# Nanobody mutations against a PadR-domain protein

The target was the transcription regulator PadR N-terminal domain-containing protein from Nocardiaceae.

Target sequence: MGSLSGSAMLDCGLLLLLAERPDHGYSLRDRLEKFGLHIHDEPGVLYRRLHVLERRGLIEHCLHRSSRGPTRKVYSATAVGMAELDNQASSLRDTFGIIRQWLIAHSDLIADDVDR

Starting nanobody, numbered sequentially: EVQLLESGGGLVQAGDSLRLSCAASGRTSSVKTMGWFRQAPGKEREFVAAITWYRGSTYYADSVKGRFTISRDNAKNTVYLQMNSLKPEDTAIYYCAAGEGYSLALFARGEFEPYWGQGTQVTVSS

Folding the sequences together gives this model.
């Protein structure tokens, strides 16, 4: 069965959300939570994952100056990031297929159908 | 900054076709999605159609599906809206919009701040 580690799932989520639209850390944290990818309460986890993705060339940032607050890093997906997103989607579809077959087999053991 | 220049609006009769164009200029490398919204008198602005640079995917409001087609000229940073079988209820100011993210769904719902054109009037008489 194909698998992703917890940080790998977080990285996939971040890349997807930044492909949807550019964003900064506070907004990304909220969007991840709504997506169902929960960050531990360590303050630097999110920014360490963003740094890793940027080092891999999957995302980039620009500085956005606000008249009411500090300058913020706004991240966006790169072309390399979009290609990686396609690879991630393919891998996830394969994994989902395996999970689906497992659940069907389990349903047969307990004599109830599971919605697919 | 991105500037959007619309053209192609006008007065037509019901059943006619019309083609709108929107050319983007300025910092166009940041543009990932473009599309059209419209606003009829006394009504809220509504989504019409969009196209994203990710795989060339398109999305249409239910009210225009099958009648309107959005397309893109990658070389010119221009999008087109081909409007066929026009109805009086299509009468509105049509606004081009451009966004820096790839999501058609977020674009359509207005969940990020797009760049806007000045609008072009489309009037369909019965």
């Amino acid at each position: 069965m194909g698998s992703l580690s917890g940080s790998a799932m977080l990285d996939c989520g971040l890349l997807l959300l930044l492909a949807e639209r550019p964003d900064h850390g506070y907004s990304l944290r909220d969007r991840l939570e709504k997506f169902g990818l929960h960050i531990h309460d360590e303050p630097g986890v999110l920014y360490r994952r963003l740094h890793v993705l940027e080092r891999r060339g999957l995302i980039e940032h620009c500085l956005h100056r606000s008249s009411r607050g500090p300058t913020r890093k706004v991240y966006s997906a790169t072309a390399v990031g979009m290609a990686e997103l396609d690879n991630q989607a393919s891998s996830l579809r394969d994994t989902f297929g395996i999970i689906r077959q497992w659940l069907i087999a389990h349903s047969d053991l307990i004599a109830d159908d599971v919605d697919r | 900054e991105v500037q959007l220049l619309e053209s192609g609006g006008g007065l037509v009769q019901a059943g006619d076709s019309l083609r709108l164009s929107c050319a983007a200029s300025g910092r166009t490398s940041s543009v990932k999605t473009m599309g059209w919204f419209r606003q009829a008198p006394g009504k809220e602005r509504e989504f019409v159609a969009a196209i994203t640079w990710y795989r060339g995917s398109t999305y249409y409001a239910d009210s225009v599906k099958g009648r309107f087609t959005i397309s893109r000229d990658n070389a010119k940073n221009t999008v087109y809206l081909q409007m066929n079988s026009l109805k009086p209820e299509d009468t509105a100011i049509y606004y081009c919009a451009a966004g820096e993210g790839y999501s058609l769904a977020l674009f359509a719902r207005g969940e990020f701040e797009p760049y806007w054109g000045q609008g072009t009037q489309v009037t369909v008489s019965s």

All structures and binding outcomes here were predicted by modelling the target with the binder, rather than measured.

## S29F/S30G

In the binder's CDR1, neither S29 nor S30 touched the target consistently. The variant outperformed the starting design in silico and became the template.

F29 lay against target strand residues E60, H61, C62, V74 and S76, while G30 grazed P22 and S76. The binder shifted: its Y102 gained a hydrogen bond to the target's A77 backbone, while backbone bonds to target E20 were lost. Covering the strands with a ring probably helped, perhaps eased by glycine's flexibility.

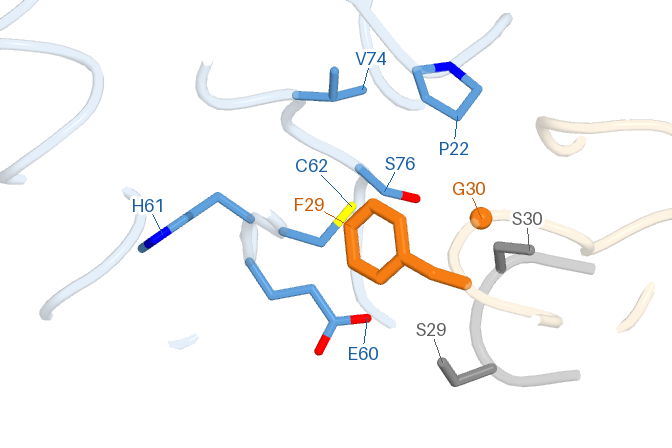
S29F/S30G near target P22, E60, C62 and V74, with the old binder superimposed on the new pose (old side chains gray, new orange, target blue). Throughout, dashed lines are the polar contacts of just the one model drawn; some don't hold up in repeat predictions, and the text doesn't count them.

## Y102F/S103W

In CDR3, Y102 contacted target A19, A77 and M82, and S103 rested on target E20. The pair was predicted to be strongly deleterious.

No reliable pose emerged. Phenylalanine lacks the hydroxyl that likely bonded to the target's A77 backbone, and tryptophan may have been too bulky.

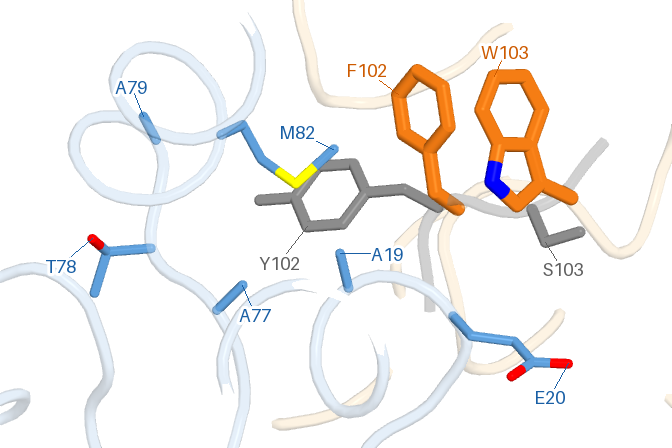
Y102F/S103W beside target A19, E20, A77 and M82.

## F29H/Y54M

F29 covered the target strands, while Y54 in CDR2 lay on target helix residues M82, A83 and D86, hydrogen-bonding to D86. The modelled interface deteriorated sharply.

The binder could not be placed with confidence. Histidine is more polar than phenylalanine and methionine has no hydroxyl, so either patch may have suffered.

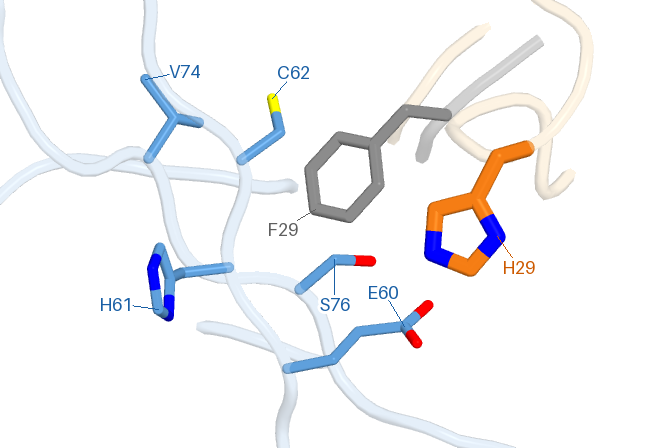
F29H superimposed on the template pose, near target E60, C62 and V74.

## F29K/Y54H

The same binder rings, F29 on the target strands and Y54 on the helix, were changed to polar residues. This variant underperformed badly in silico.

Its placement was uncertain. Lysine probably substituted poorly for a flat hydrophobic ring, and histidine may not have reached target D86.

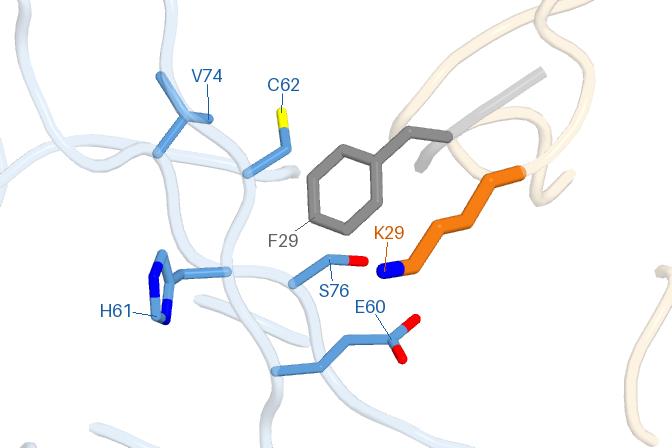
F29K superimposed on the template pose, near target E60, C62 and V74.

## R27K/F29W/Y102I

Binder R27 had no stable contact, F29 sat on the target strands, and Y102 spanned target A19, A77 and M82. Together, the mutations were predicted to be highly deleterious.

Modelling gave no dependable complex. Tryptophan may have been oversized, and isoleucine lacks tyrosine's reach and hydroxyl.

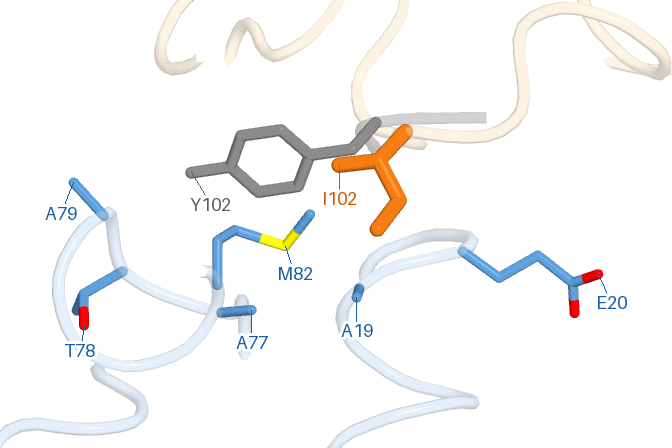
Y102I superimposed on the template pose, near target A19, A77 and M82.

## G30A/Y54I/Y102L

G30 skimmed target P22 and S76, while Y54 and Y102 hydrogen-bonded to target D86 and A77, respectively. A large deterioration of the modelled interface followed.

No convincing pose was found. Aliphatic side chains preserve hydrophobicity but cannot make those hydrogen bonds, a plausible cause.

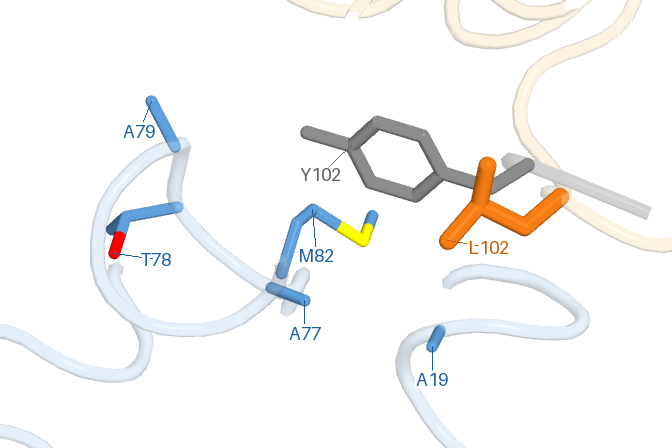
Y102L beside target A19, A77 and M82.

## K32H/E100W

K32 in CDR1 only brushed target E60, S76 and A77, and E100 in CDR3 leaned on target P22. The modelled interface improved, and both mutations entered the template.

H32 hydrogen-bonded to target S76, and W100 reached target V74 as well as P22, although binder Y54 lost its packing against target D86. Either the new bond or the broader nonpolar contact could explain the gain.

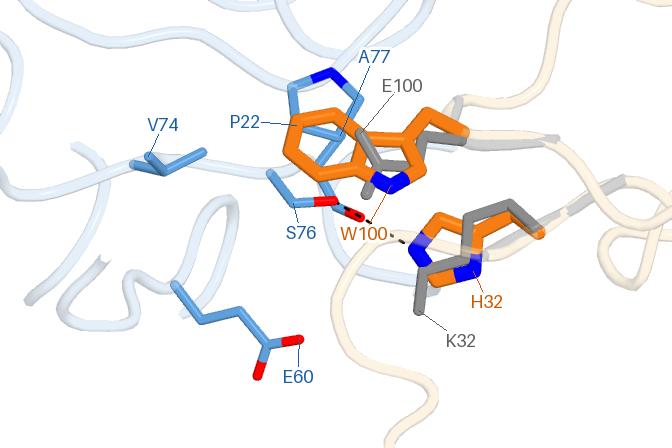
K32H/E100W beside target P22, V74 and S76.

## G30F/Y102D

G30 lay at the fringe of target P22 and S76, and Y102 nestled against target A19, A77 and M82. In silico, the variant underperformed the template by a wide margin.

Its pose was unresolved. Aspartate would bring charge to a largely nonpolar patch, and phenylalanine may have crowded CDR1.

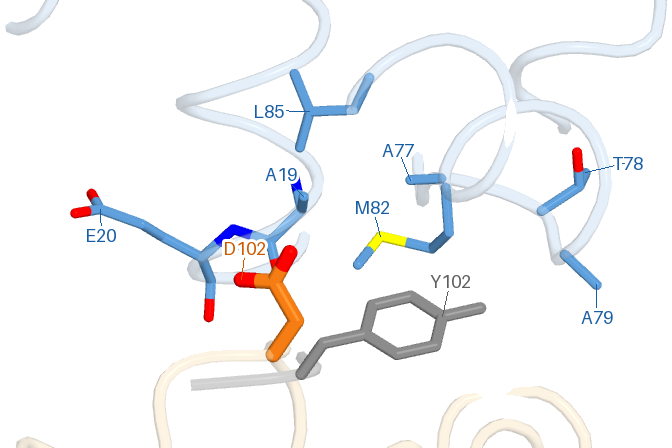
Y102D superimposed on the template pose, near target A19, A77, M82 and L85.

## W100R/L106A/F112Y

W100 contacted target P22 and V74, while L106 and F112, also in CDR3, touched target E20 and R21, respectively. Predicted to be beneficial, the combination became the template.

Y112 hydrogen-bonded to target E20 and lay against both E20 and R21. R100 kept only target P22, and A106 scarcely reached target E20. Binder Y54 regained its packing on target D86. The added hydroxyl may have helped offset both the reduced packing at 100 and 106 and a new like-charge approach between binder E111 and target E20.

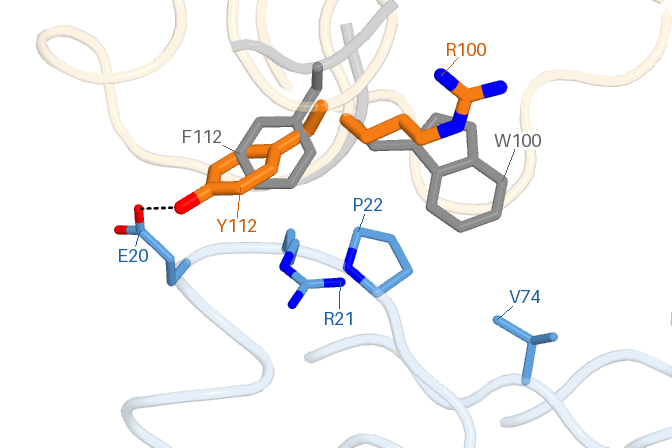
W100R/F112Y beside target E20, R21, P22 and V74.

## Y54F/Y112F

Y54 hydrogen-bonded to target D86 and the A83 backbone, and Y112 to target E20. Without their hydroxyls, the modelled interface deteriorated greatly.

F112 still lay against target E20 and R21, but F54 touched only target A79, and binder H32 lost its bond to target S76. Because earlier templates had tolerated F112, the hydroxyl at 54 was probably the larger loss.

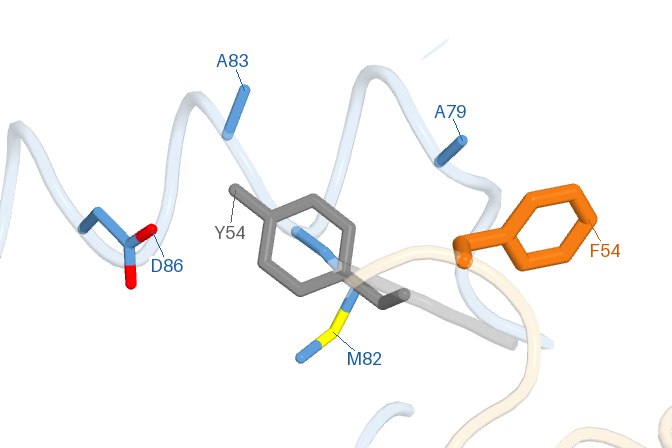
Y54F beside target A79, M82, A83 and D86.

## R55N/Y102N

R55 in CDR2 formed a salt bridge with target D86, and Y102 contacted target A19, A77 and M82. The variant underperformed in silico.

N55 made no lasting contact. N102 hydrogen-bonded to the target's A19 backbone and still touched M82, but lost A77. Binder Y54 also lost its bond to target A83. Asparagine seemed a partial substitute at 102, and the missing salt bridge may have added to the cost.

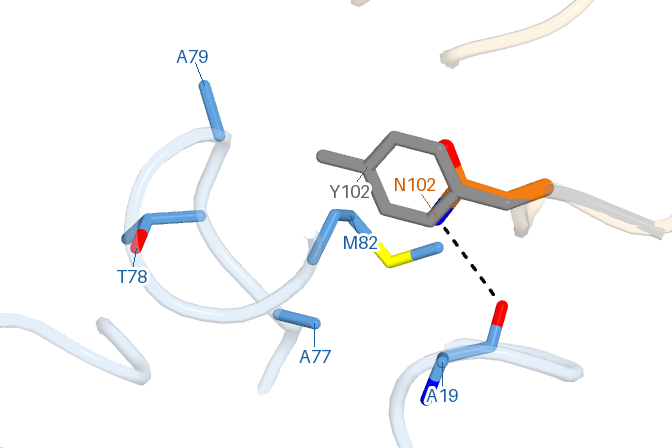
Y102N beside target A19, A77 and M82.

## G101Y/Y102F

G101 in CDR3 passed lightly over target A19 through P22, beside the bond from Y102 to target A77. These mutations were predicted to be severely deleterious.

No trustworthy pose resulted. A ring at 101 may not have fitted, and position 102 again lacked its hydroxyl.

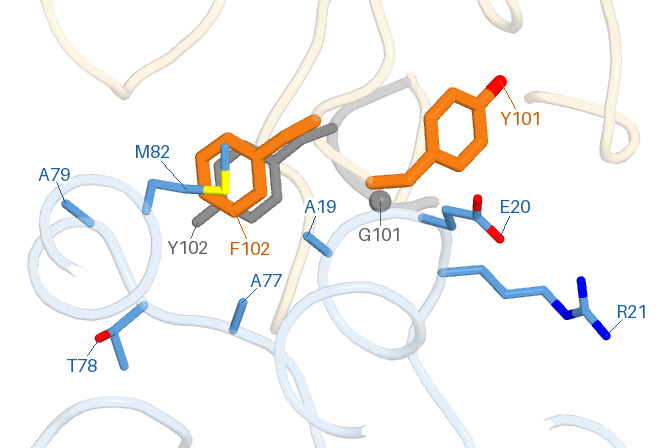
G101Y/Y102F beside target A19, E20, R21, A77 and M82.

## F29L/G101R

F29 covered target E60 through C62 and V74 through S76, while G101 skirted target A19 through P22. The modelled interface deteriorated steeply.

The binder's position was left in doubt. Leucine offers less flat surface, and arginine may have been crowded or repelled near target R21.

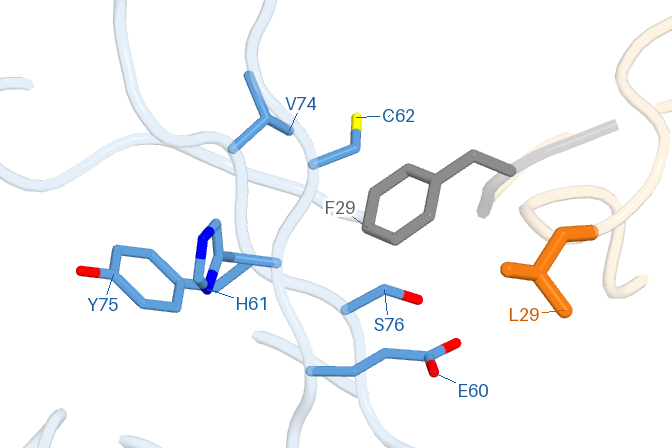
F29L superimposed on the template pose, near target E60, C62 and V74.

## F29Y/Y54Q

F29 lay across the target strands, and Y54 bonded to target A83 and D86. The variant heavily underperformed the template in silico.

In a shifted pose, Y29 merely grazed target E60 and Q54 had no persistent contact. Binder H32 and Y102 lost their bonds to target S76 and A77. New interactions, including a salt bridge from binder E111 to target R21, did not compensate. The strand patch may have lacked room for a hydroxyl, though losing Y54 could also explain the shift.

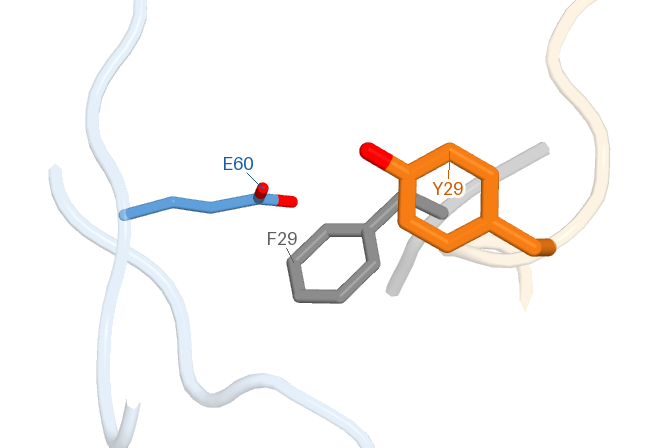
F29Y near target E60, with the old binder superimposed on the new pose.

## F29L/Y112S

F29 rested on the target strands, and Y112 on target E20 and R21. Replacing both rings was predicted to be very deleterious.

No credible arrangement emerged. Serine was probably too short to reproduce tyrosine's contacts, compounding any coverage lost with leucine.

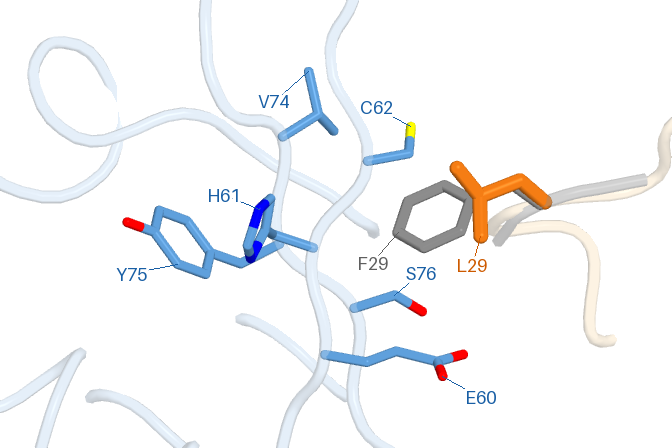
F29L superimposed on the template pose, near target H61, V74, Y75 and S76.

## R27T/Y54Q/Y102D

R27 made glancing contact with target C62 and L63, while Y54 and Y102 both met target M82. The modelled interface deteriorated drastically.

The complex could not be modelled reliably. Losing both tyrosines likely mattered more than changing the peripheral arginine.

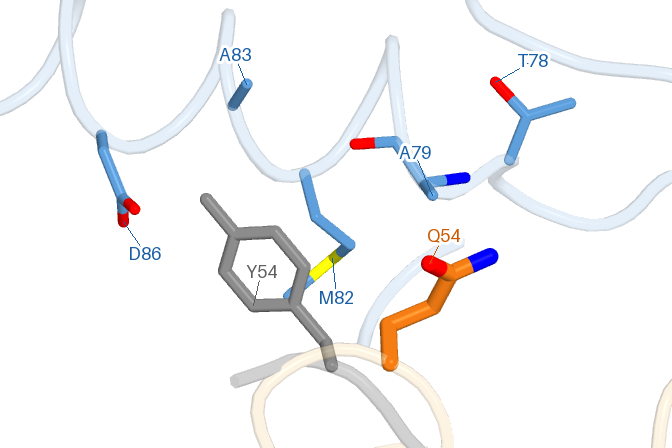
Y54Q superimposed on the template pose, near target M82, A83 and D86.

## G101S/S103T

G101 lightly touched target A19 through P22, and S103 brushed target A19 and E20. In silico, this variant greatly underperformed the template.

S101 hydrogen-bonded to the backbone of target E20, and T103 also bonded to that residue. Binder Y54 traded packing on target D86 for A79. These contacts did not readily explain so large a decline.

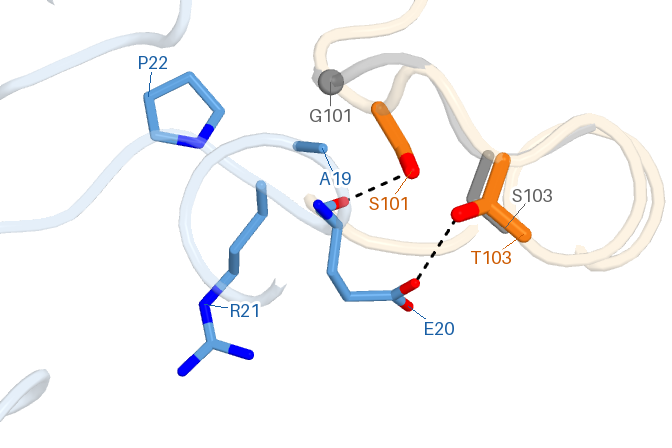
G101S/S103T beside target A19, E20, R21 and P22.

## S29F/S30G/K32H/E100R/L106A/F112Y

The best design was the template established by W100R/L106A/F112Y. It far outperformed the starting nanobody in silico, although confidence in its predicted interface was moderate.

Final sequence: EVQLLESGGGLVQAGDSLRLSCAASGRTFGVHTMGWFRQAPGKEREFVAAITWYRGSTYYADSVKGRFTISRDNAKNTVYLQMNSLKPEDTAIYYCAAGRGYSLAAFARGEYEPYWGQGTQVTVSS

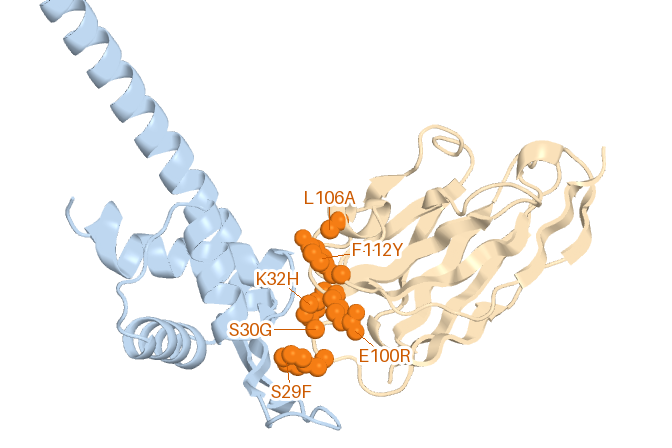
The final complex, with the target pale blue, the binder pale orange and side chains differing from the start as orange spheres.

The predictions favored aromatic residues across all three binder CDRs: phenylalanine at 29 on the target strands, and hydrogen-bonding tyrosines at 54 (to target A83 and D86), 102 (to the target's A77 backbone) and 112 (to target E20). In support, binder H32 bonded to target S76, binder R55 paired with target D86, and binder R100 rested on target P22.

The models disfavored variants that replaced binder F29, Y54 or Y102, even conservatively, or added side chains at binder G30 or G101. Since mutations always came in combination, these individual preferences remained inferences. Overall, the predictions favored keeping those rings and the tyrosine hydroxyls, leaving the neighboring glycines in place, and not assuming that extra hydrogen bonds will help.